Researcher: The starting design is a nanobody against a sulfurtransferase from Blochmannia, or possibly one domain of it.

Target: MNQDKTNIITDLNGYLINTQDWNEKIAIKLAQSEGIILNSIHWKIIYFVRMFYQEYSMFPKIQTLINIIATQHNQKKGNSRYLIQLFPKKSVAQQIAKIAGLPKPKKCL

Nanobody: QVQLQESGGGLVQAGGSLRLSCAVSGIIFSKSILYWYRQAPGKQRELVAIISNSGSTFYADSAKGRFTISRDNTKNTVYLQMDNLKPEDTAVYYCNALRLVGEYWGQGTQVTVSS

Here is the predicted structure of the unmutated complex.
């Protein structure tokens, strides 16, 4: 049977059970299950939200993510519409958190 | 004021090695994500490697197996060891630091690989 490190253990909602198991190969597989092929902009966002969570134990505001896109690749793409193109499901925050191996984002500030 | 200073670029023959350094001041280095990007003439800037604040690394396909990113939090310096260099690696290499309040770029260092 397949006993390699590509086995992914998530909860029923698709969130990684142990965030310390996260790596780039797992992120690619989680993204594939969400219909996403990760590009360099995706990776910048993924690493940023992981850093933010390590520091504050919370998910950053969506506007902060929009600003990161604007400063990196194309100022015209620094808007919510482009972020939805990168992460197209209804809750962008939840989709990013799943791929980044983070807990489900809280609804409140 | 945040400053990023790259060094270690230069001219090298194909198959050779270079080690780039980027000294960072004005931010908490140990909590920053560090990136190396490169830009060849007439091309868009492309990601080469990432090292997270926790030490996890990611490499673009063009860099895998040949380049190694590392960091020394006691010297506030991020490194890119480049081995088995090819002419297509010729570019200006940029250090980039991302912190919670901002993103900061170095001026770049030229790497030229002759055949």
């Amino acid at each position: 049977m397949n006993q390699d490190k590509t086995n992914i253990i998530t909860d029923l909602n698709g969130y990684l059970i142990n965030t310390q198991d996260w790596n780039e190969k797992i992120a690619i597989k989680l993204a594939q299950s969400e219909g996403i092929i990760l590009n360099s902009i995706h990776w910048k966002i993924i690493y940023f939200v992981r850093m933010f969570y390590q520091e504050y134990s919370m998910f950053p505001k969506i506007q902060t993510l929009i600003n990161i896109i604007a400063t990196q690749h194309n100022q015209k793409k620094g808007n919510s519409r482009y972020l939805i193109q990168l992460f197209p499901k209804k809750s962008v925050a939840q989709q990013i958190a799943k791929i980044a191996g983070l807990p489900k984002p809280k609804k409140c500030l | 004021q945040v400053q990023l200073q790259e060094s270690g670029g230069g001219l090298v023959q194909a198959g050779g090695s270079l080690r780039l350094s980027c000294a960072v001041s004005g931010i908490i280095f140990s909590k920053s994500i560090l990136y190396w990007y490169r830009q060849a003439p007439g091309k868009q800037r492309e990601l080469v490697a990432i090292i997270s604040n926790s030490g996890s690394t990611f490499y673009a396909d063009s860099a895998k197996g040949r380049f190694t990113i590392s960091r020394d939090n006691t010297k506030n310096t991020v490194y890119l060891q480049m081995d088995n260099l090819k002419p297509e690696d010729t570019a200006v290499y940029y250090c980039n630091a991302l912190r919670l309040v901002g993103e900061y770029w170095g001026q770049g260092t030229q790497v030229t690989v002759s055949s």

How does it sit?

Modeller: Against a helical surface. Every structure and outcome here is a computed prediction, with no laboratory measurement behind it. Numbering is sequential along each chain, not by an antibody scheme.

The nanobody's Ile33, Ile50, Ser52 and Phe58 gather around target Tyr47, while its CDR3 residues Leu98 and Leu100 rest on target Phe48. Binder Lys31 and Arg99 form salt bridges with target Glu55, and binder Glu103 forms one with target Lys44.

Researcher: What does Ile50→Arg/Leu100→Val do?

Modeller: Ile50, in CDR2, lies against target Tyr47, and Leu100 covers target Phe48, Met51, Phe52, Glu55 and Tyr56. The mutant outperforms the start in silico and becomes the parent sequence. Arg50 keeps Tyr47 and adds a salt bridge to target Glu24, while the shorter Val100 gives up only Phe48. Binder Tyr37 and Asn96 gain hydrogen bonds to target Lys44, though Lys31 loses Glu55. Either mutation could be responsible.

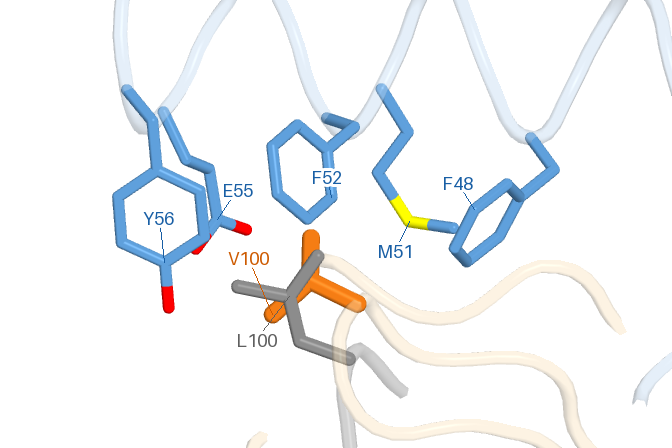
Leu100→Val beside target Phe48, Met51, Phe52, Glu55 and Tyr56, with the old side chain gray, the new one orange and target residues blue. Each close-up shows one of several predicted models, with close polar atoms joined by dashes; a bond that most other predictions lack is treated as absent in the text.

Researcher: And Tyr35→Pro/Asn96→Lys/Glu103→Ala?

Modeller: Tyr35, in CDR1, and Asn96 and Glu103, in CDR3, all meet target Lys44; Glu103 also touches Thr71 and Gln72. This is expected to hurt badly, and no reliable pose emerges. Removing an acid and adding a positive charge near Lys44 may be to blame, as may proline distorting a strand.

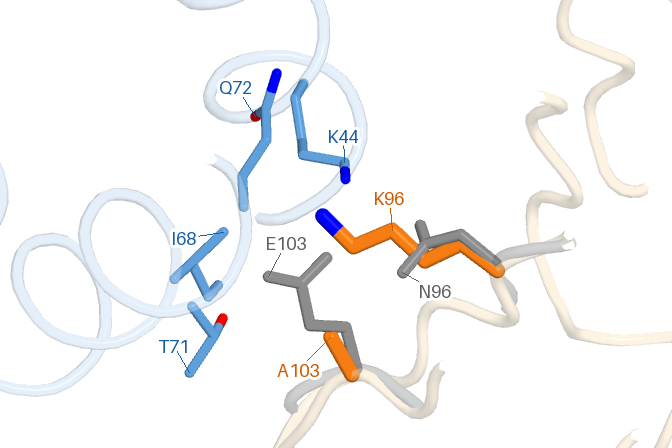
Asn96→Lys and Glu103→Ala, laid onto the parent's pose, near target Lys44, Thr71 and Gln72.

Researcher: What about Ser52→Asn alone?

Modeller: Ser52, in CDR2, now only grazes target Tyr47. The mutation is predicted to be beneficial and joins the parent sequence. Asn52 is just as marginal a contact, and binder Glu103 loses some of its hold around target Thr71 and Gln72, so the contacts don't explain the gain.

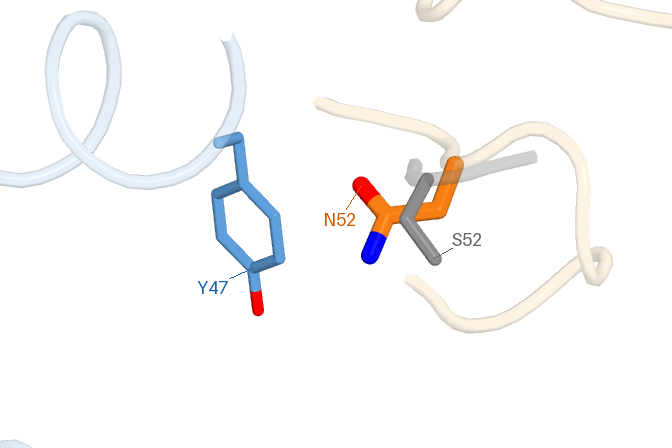
Ser52→Asn beside target Tyr47.

Researcher: How does Tyr35→Leu/Phe58→Arg/Tyr59→Lys fare?

Modeller: Tyr35 leans on target Lys44, while Phe58 and Tyr59, in CDR2, have no consistent partner in the parent sequence. The mutant underperforms by a wide margin in silico. Arg58 pairs with target Glu24 and rests on Trp43, but Leu35 and Lys59 make no lasting contact, and binder Asn96 loses Lys44. Perhaps the added positive charge crowds binder Arg50, which already uses Glu24.

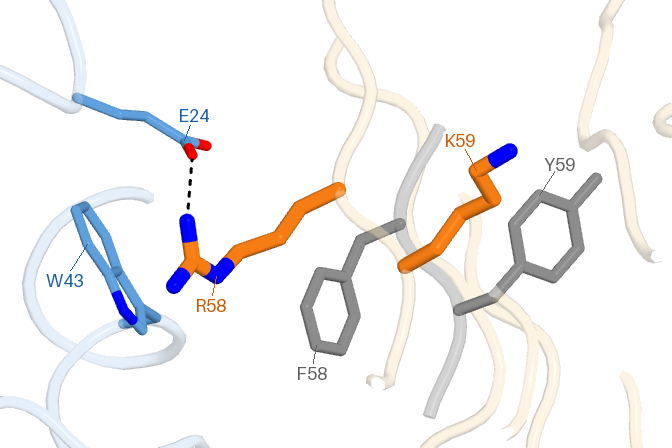
Phe58→Arg and Tyr59→Lys, with target Glu24 and Trp43.

Researcher: What happens with Val100→Trp?

Modeller: Val100 sits against target Met51, Phe52, Glu55 and Tyr56. Tryptophan there is predicted to be strongly deleterious, leaving the complex without a dependable pose. The patch is largely hydrophobic, but the indole is probably too bulky for it.

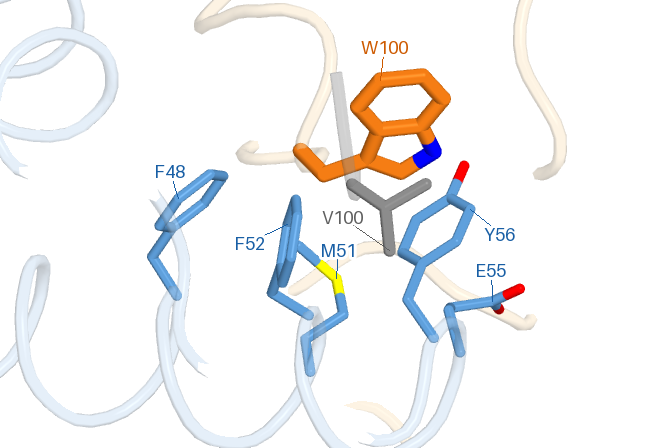
Val100→Trp among target Phe48, Met51, Phe52, Glu55 and Tyr56.

Researcher: And Arg50→Ile/Val100→Thr?

Modeller: Arg50 touches target Glu24 and Tyr47, and Val100 occupies that same patch. Together the mutations are expected to hurt. Ile50 keeps Tyr47 but loses the salt bridge. Thr100 retains valine's neighbours and hydrogen-bonds to target Glu55 and Tyr56. Binder Asn53 and Phe58 gain contacts, while Asn96 loses Lys44. The cost could be the missing salt bridge or a hydroxyl in greasy surroundings.

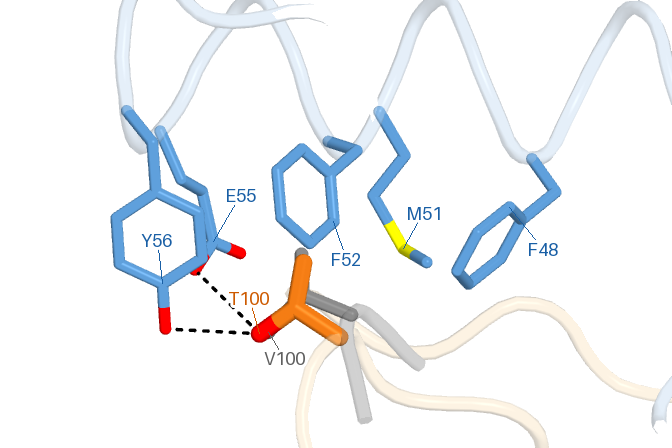
Val100→Thr with target Met51, Phe52, Glu55 and Tyr56.

Researcher: What about Tyr35→Leu/Arg50→Ile/Phe58→Arg?

Modeller: Tyr35 meets target Lys44, Arg50 meets Glu24 and Tyr47, and Phe58 has no stable contact. In silico this mutant outperforms the parent sequence, and it takes its place. Leu35 rests on Lys44, Ile50 nestles against target Trp43, Lys44 and Tyr47, and Arg58 lies along Glu24, Trp43 and Tyr47. Binder Ser56 gains a hydrogen bond to Glu24 and Leu98 reaches target Ile68, although Asn96 loses its bond to Lys44.

Each of these mutations has appeared in a losing mutant, so context matters. Arg58 may work best with a hydrophobic neighbour at 50, but the earlier Arg58 mutant also carried Lys59, so that remains an inference.

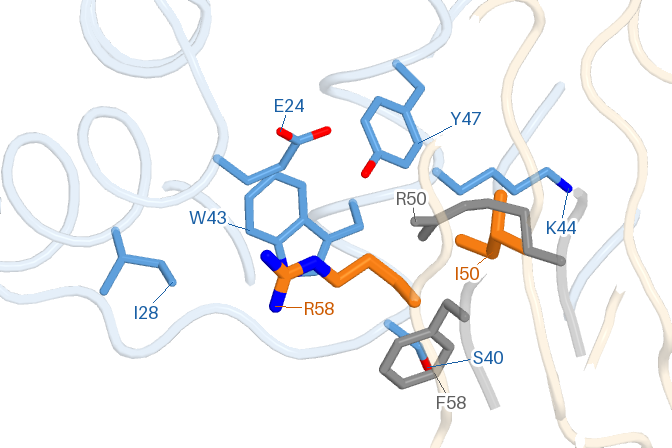
Arg50→Ile and Phe58→Arg near target Glu24, Trp43, Lys44 and Tyr47.

Researcher: What does Glu103→His do?

Modeller: Glu103 forms a salt bridge with target Lys44 and a hydrogen bond with Thr71. Replacing it is expected to hurt severely, and the binder's placement becomes uncertain. This mutation stands alone, so the position matters, most likely because a largely uncharged histidine cannot stand in for the carboxylate.

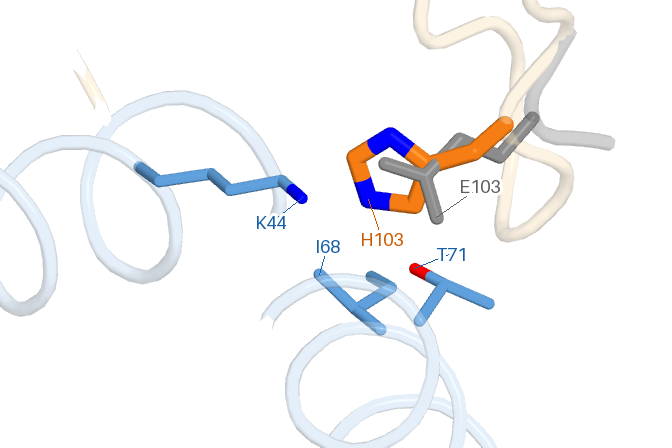
Glu103→His, laid onto the parent's pose, near target Lys44, Ile68 and Thr71.

Researcher: And Asn53→Ser?

Modeller: Asn53, in CDR2, hydrogen-bonds to target Gln54. The mutant falls far behind, underperforming the parent sequence in silico. The nanobody adopts a different pose, with Ser53 bonding to target Glu55 instead. Asparagine's longer reach may help hold the original alignment.

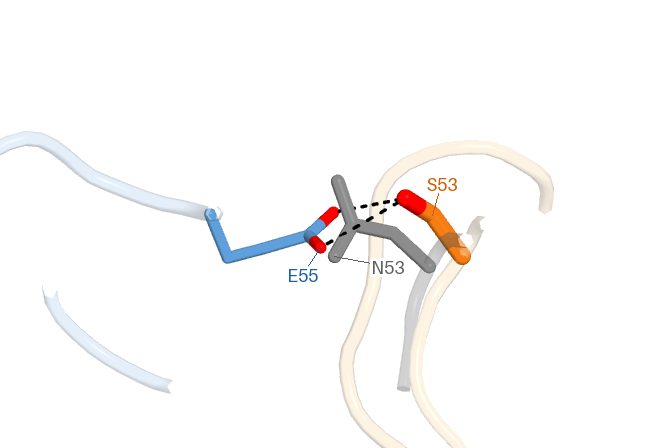
Asn53→Ser near target Glu55, with the old binder laid onto the new pose.

Researcher: How about Arg99→Pro/Glu103→Pro?

Modeller: These CDR3 residues make the salt bridges to target Glu55 and Lys44, respectively. The pair is predicted to be highly deleterious, with no trustworthy pose. Both charges disappear and the prolines may reshape the loop, though losing Glu103 could be enough by itself.

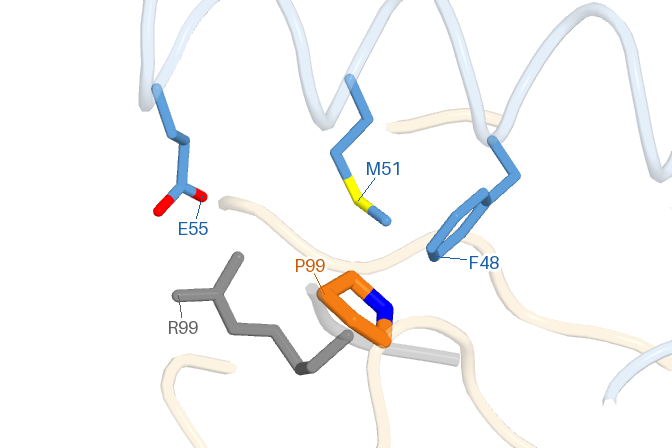
Arg99→Pro, laid onto the parent's pose, near target Phe48, Met51 and Glu55.

Researcher: And Leu98→Tyr/Val100→Pro?

Modeller: Leu98 fits among target Lys44, Phe48 and Ile68, and Val100 covers the patch around Met51 and Phe52. The mutant is expected to hurt greatly, and the prediction settles on no clear arrangement. Tyrosine may overfill its site, or proline may bend CDR3 away.

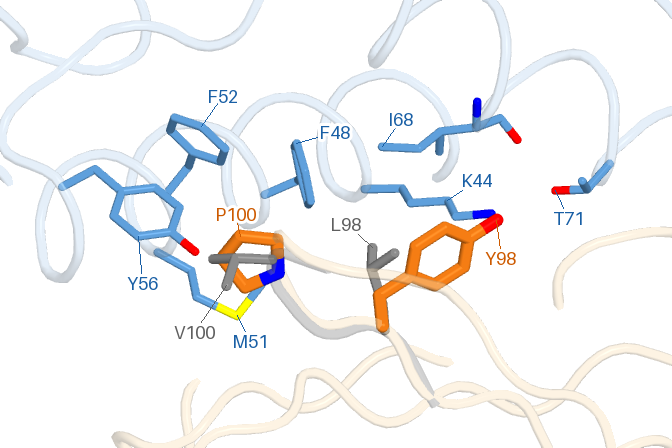
Leu98→Tyr and Val100→Pro, laid onto the parent's pose, near target Lys44, Phe48, Met51, Phe52 and Ile68.

Researcher: What comes of Leu98→Ala/Glu103→Gln?

Modeller: Both touch target Lys44, Leu98 through packing and Glu103 through charge. In silico the mutant underperforms heavily and has no convincing pose. Alanine would leave a gap by target Phe48 and Ile68, and glutamine keeps glutamate's shape without its charge. Their shares can't be separated.

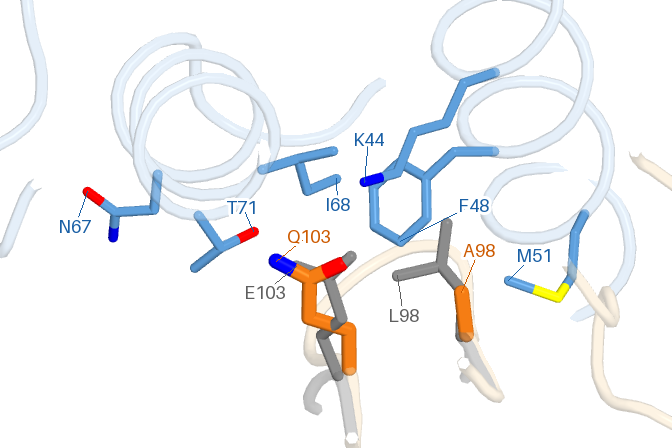
Leu98→Ala and Glu103→Gln, laid onto the parent's pose, near target Lys44, Phe48, Ile68 and Thr71.

Researcher: What about Ser56→Asn/Arg58→Leu?

Modeller: Ser56, in CDR2, hydrogen-bonds to target Glu24, and Arg58 lies against Glu24, Trp43 and Tyr47. The change is predicted to be deleterious. Asn56 keeps the hydrogen bond and presses against Glu24, while Leu58 keeps only the aromatic contacts. Arginine may suit this spot because it offers both a long packing surface and a positive charge near the acid.

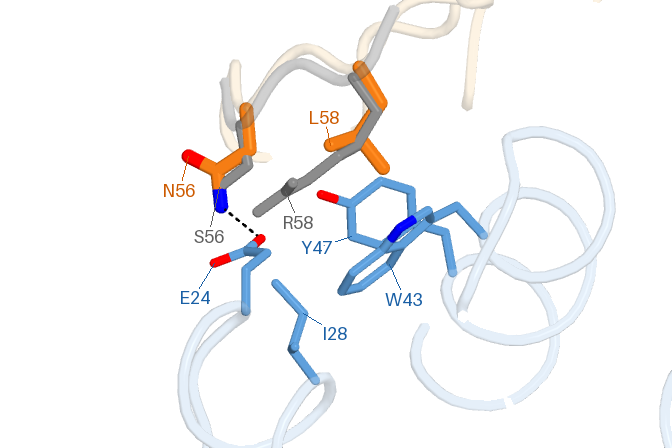
Ser56→Asn and Arg58→Leu with target Glu24, Trp43 and Tyr47.

Researcher: And Leu35→Ile/Asn96→Arg/Arg99→Tyr?

Modeller: Leu35 rests on target Lys44, Asn96 just brushes it, and Arg99 pairs with Glu55. These mutations are expected to hurt a great deal, and no pose is well supported. As with Lys96 earlier, a positive charge beside Lys44 is a suspect, but neither was tried alone.

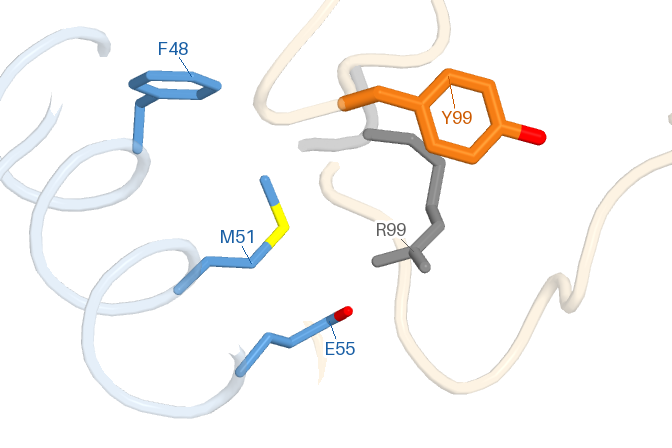
Arg99→Tyr, laid onto the parent's pose, near target Phe48, Met51 and Glu55.

Researcher: How does Ile50→Met/Ser56→Asp/Leu98→Ile do?

Modeller: Ile50 touches target Trp43, Lys44 and Tyr47, Ser56 bonds to Glu24, and Leu98 meets Lys44, Phe48 and Ile68. The mutant markedly underperforms in silico. Met50 keeps its neighbours and adds target Ser40, but Ile98 loses Ile68. Asp56 puts a negative charge next to Glu24, and binder Arg58 loses that contact. Repulsion is a plausible cause, possibly compounded by poorer packing at 98.

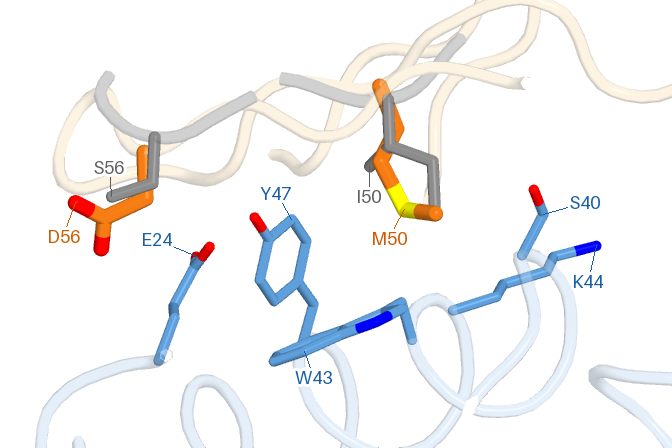
Ile50→Met and Ser56→Asp near target Glu24, Ser40, Trp43, Lys44 and Tyr47.

Researcher: What about Arg99→His/Val101→Ile?

Modeller: Arg99 has its salt bridge to target Glu55, and its CDR3 neighbour Val101 skims Tyr56. The pair is predicted to be neutral, and the parent sequence stays. His99 only brushes target Phe48 and Met51, and Ile101 remains peripheral. Binder Lys31 picks up the salt bridge to Glu55, which may compensate, and Asn53 gains contact with Met51.

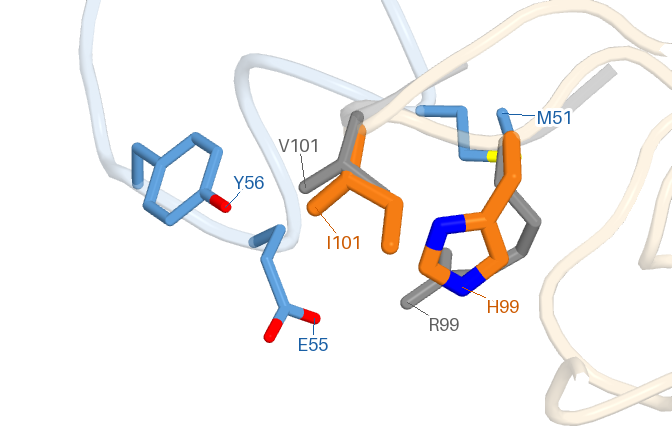
Arg99→His and Val101→Ile with target Met51, Glu55 and Tyr56.

Researcher: And Val100→Asp?

Modeller: Val100 still lies against target Met51, Phe52, Glu55 and Tyr56. Aspartate is predicted to be severely deleterious. It hydrogen-bonds to Tyr56 but loses the packing and sits close to the negative Glu55. Binder Lys31 pairs with Glu55 again, evidently not enough to offset the likely repulsion and lost hydrophobic contact.

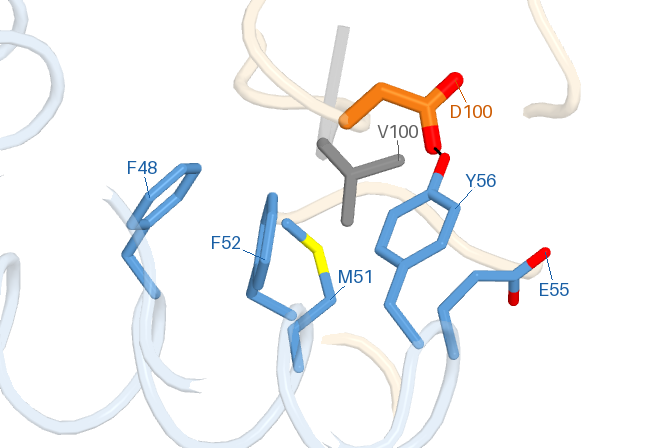
Val100→Asp among target Met51, Phe52, Glu55 and Tyr56.

Researcher: Which design comes out best overall?

Modeller: The one carrying Tyr35→Leu/Ser52→Asn/Phe58→Arg/Leu100→Val, with position 50 back at isoleucine. It far outperforms the start in silico, and its interface is predicted with confidence.

Final sequence: QVQLQESGGGLVQAGGSLRLSCAVSGIIFSKSILLWYRQAPGKQRELVAIINNSGSTRYADSAKGRFTISRDNTKNTVYLQMDNLKPEDTAVYYCNALRVVGEYWGQGTQVTVSS

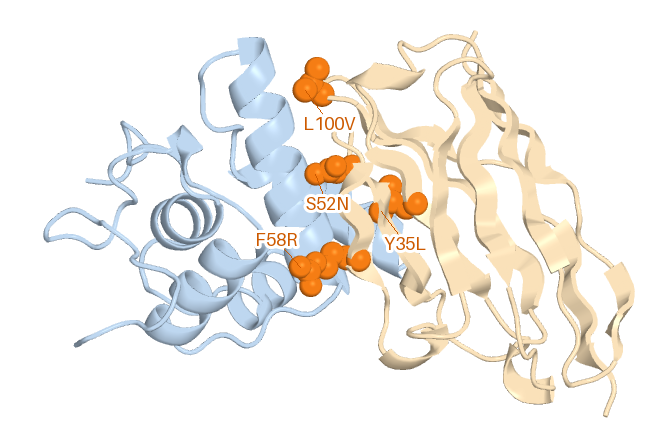
The final complex, with the target pale blue, the nanobody pale orange and side chains that differ from the start as orange spheres.

Researcher: So what does this target want from a binder?

Modeller: The predictions favor hydrophobic side chains of moderate size along the target's helical face: binder Ile33 and Ile50 around Tyr47, Leu35 on Lys44, Leu98 between Phe48 and Ile68, and Val100 against Met51, Phe52 and Tyr56. Framework residues contribute too, with Leu47 on target Ser40 and Ile41, and Tyr37 bonding to Lys44 and Gln72.

Around that core they favor matched polar partners: binder Glu103 for target Lys44 and Thr71, Asn53 for Gln54, and Ser56 with Arg58 for Glu24. Asn52 is preferred to serine for unclear reasons. Target Glu55 takes a positive partner, apparently either Arg99 or Lys31.

They disfavor losing the acid at 103, shortening Asn53, and placing tryptophan or aspartate at 100. Less certainly, because these came in combinations, they argue against an acid near target Glu24, a positive charge at binder position 96, other side chains at 98, and prolines at the interface.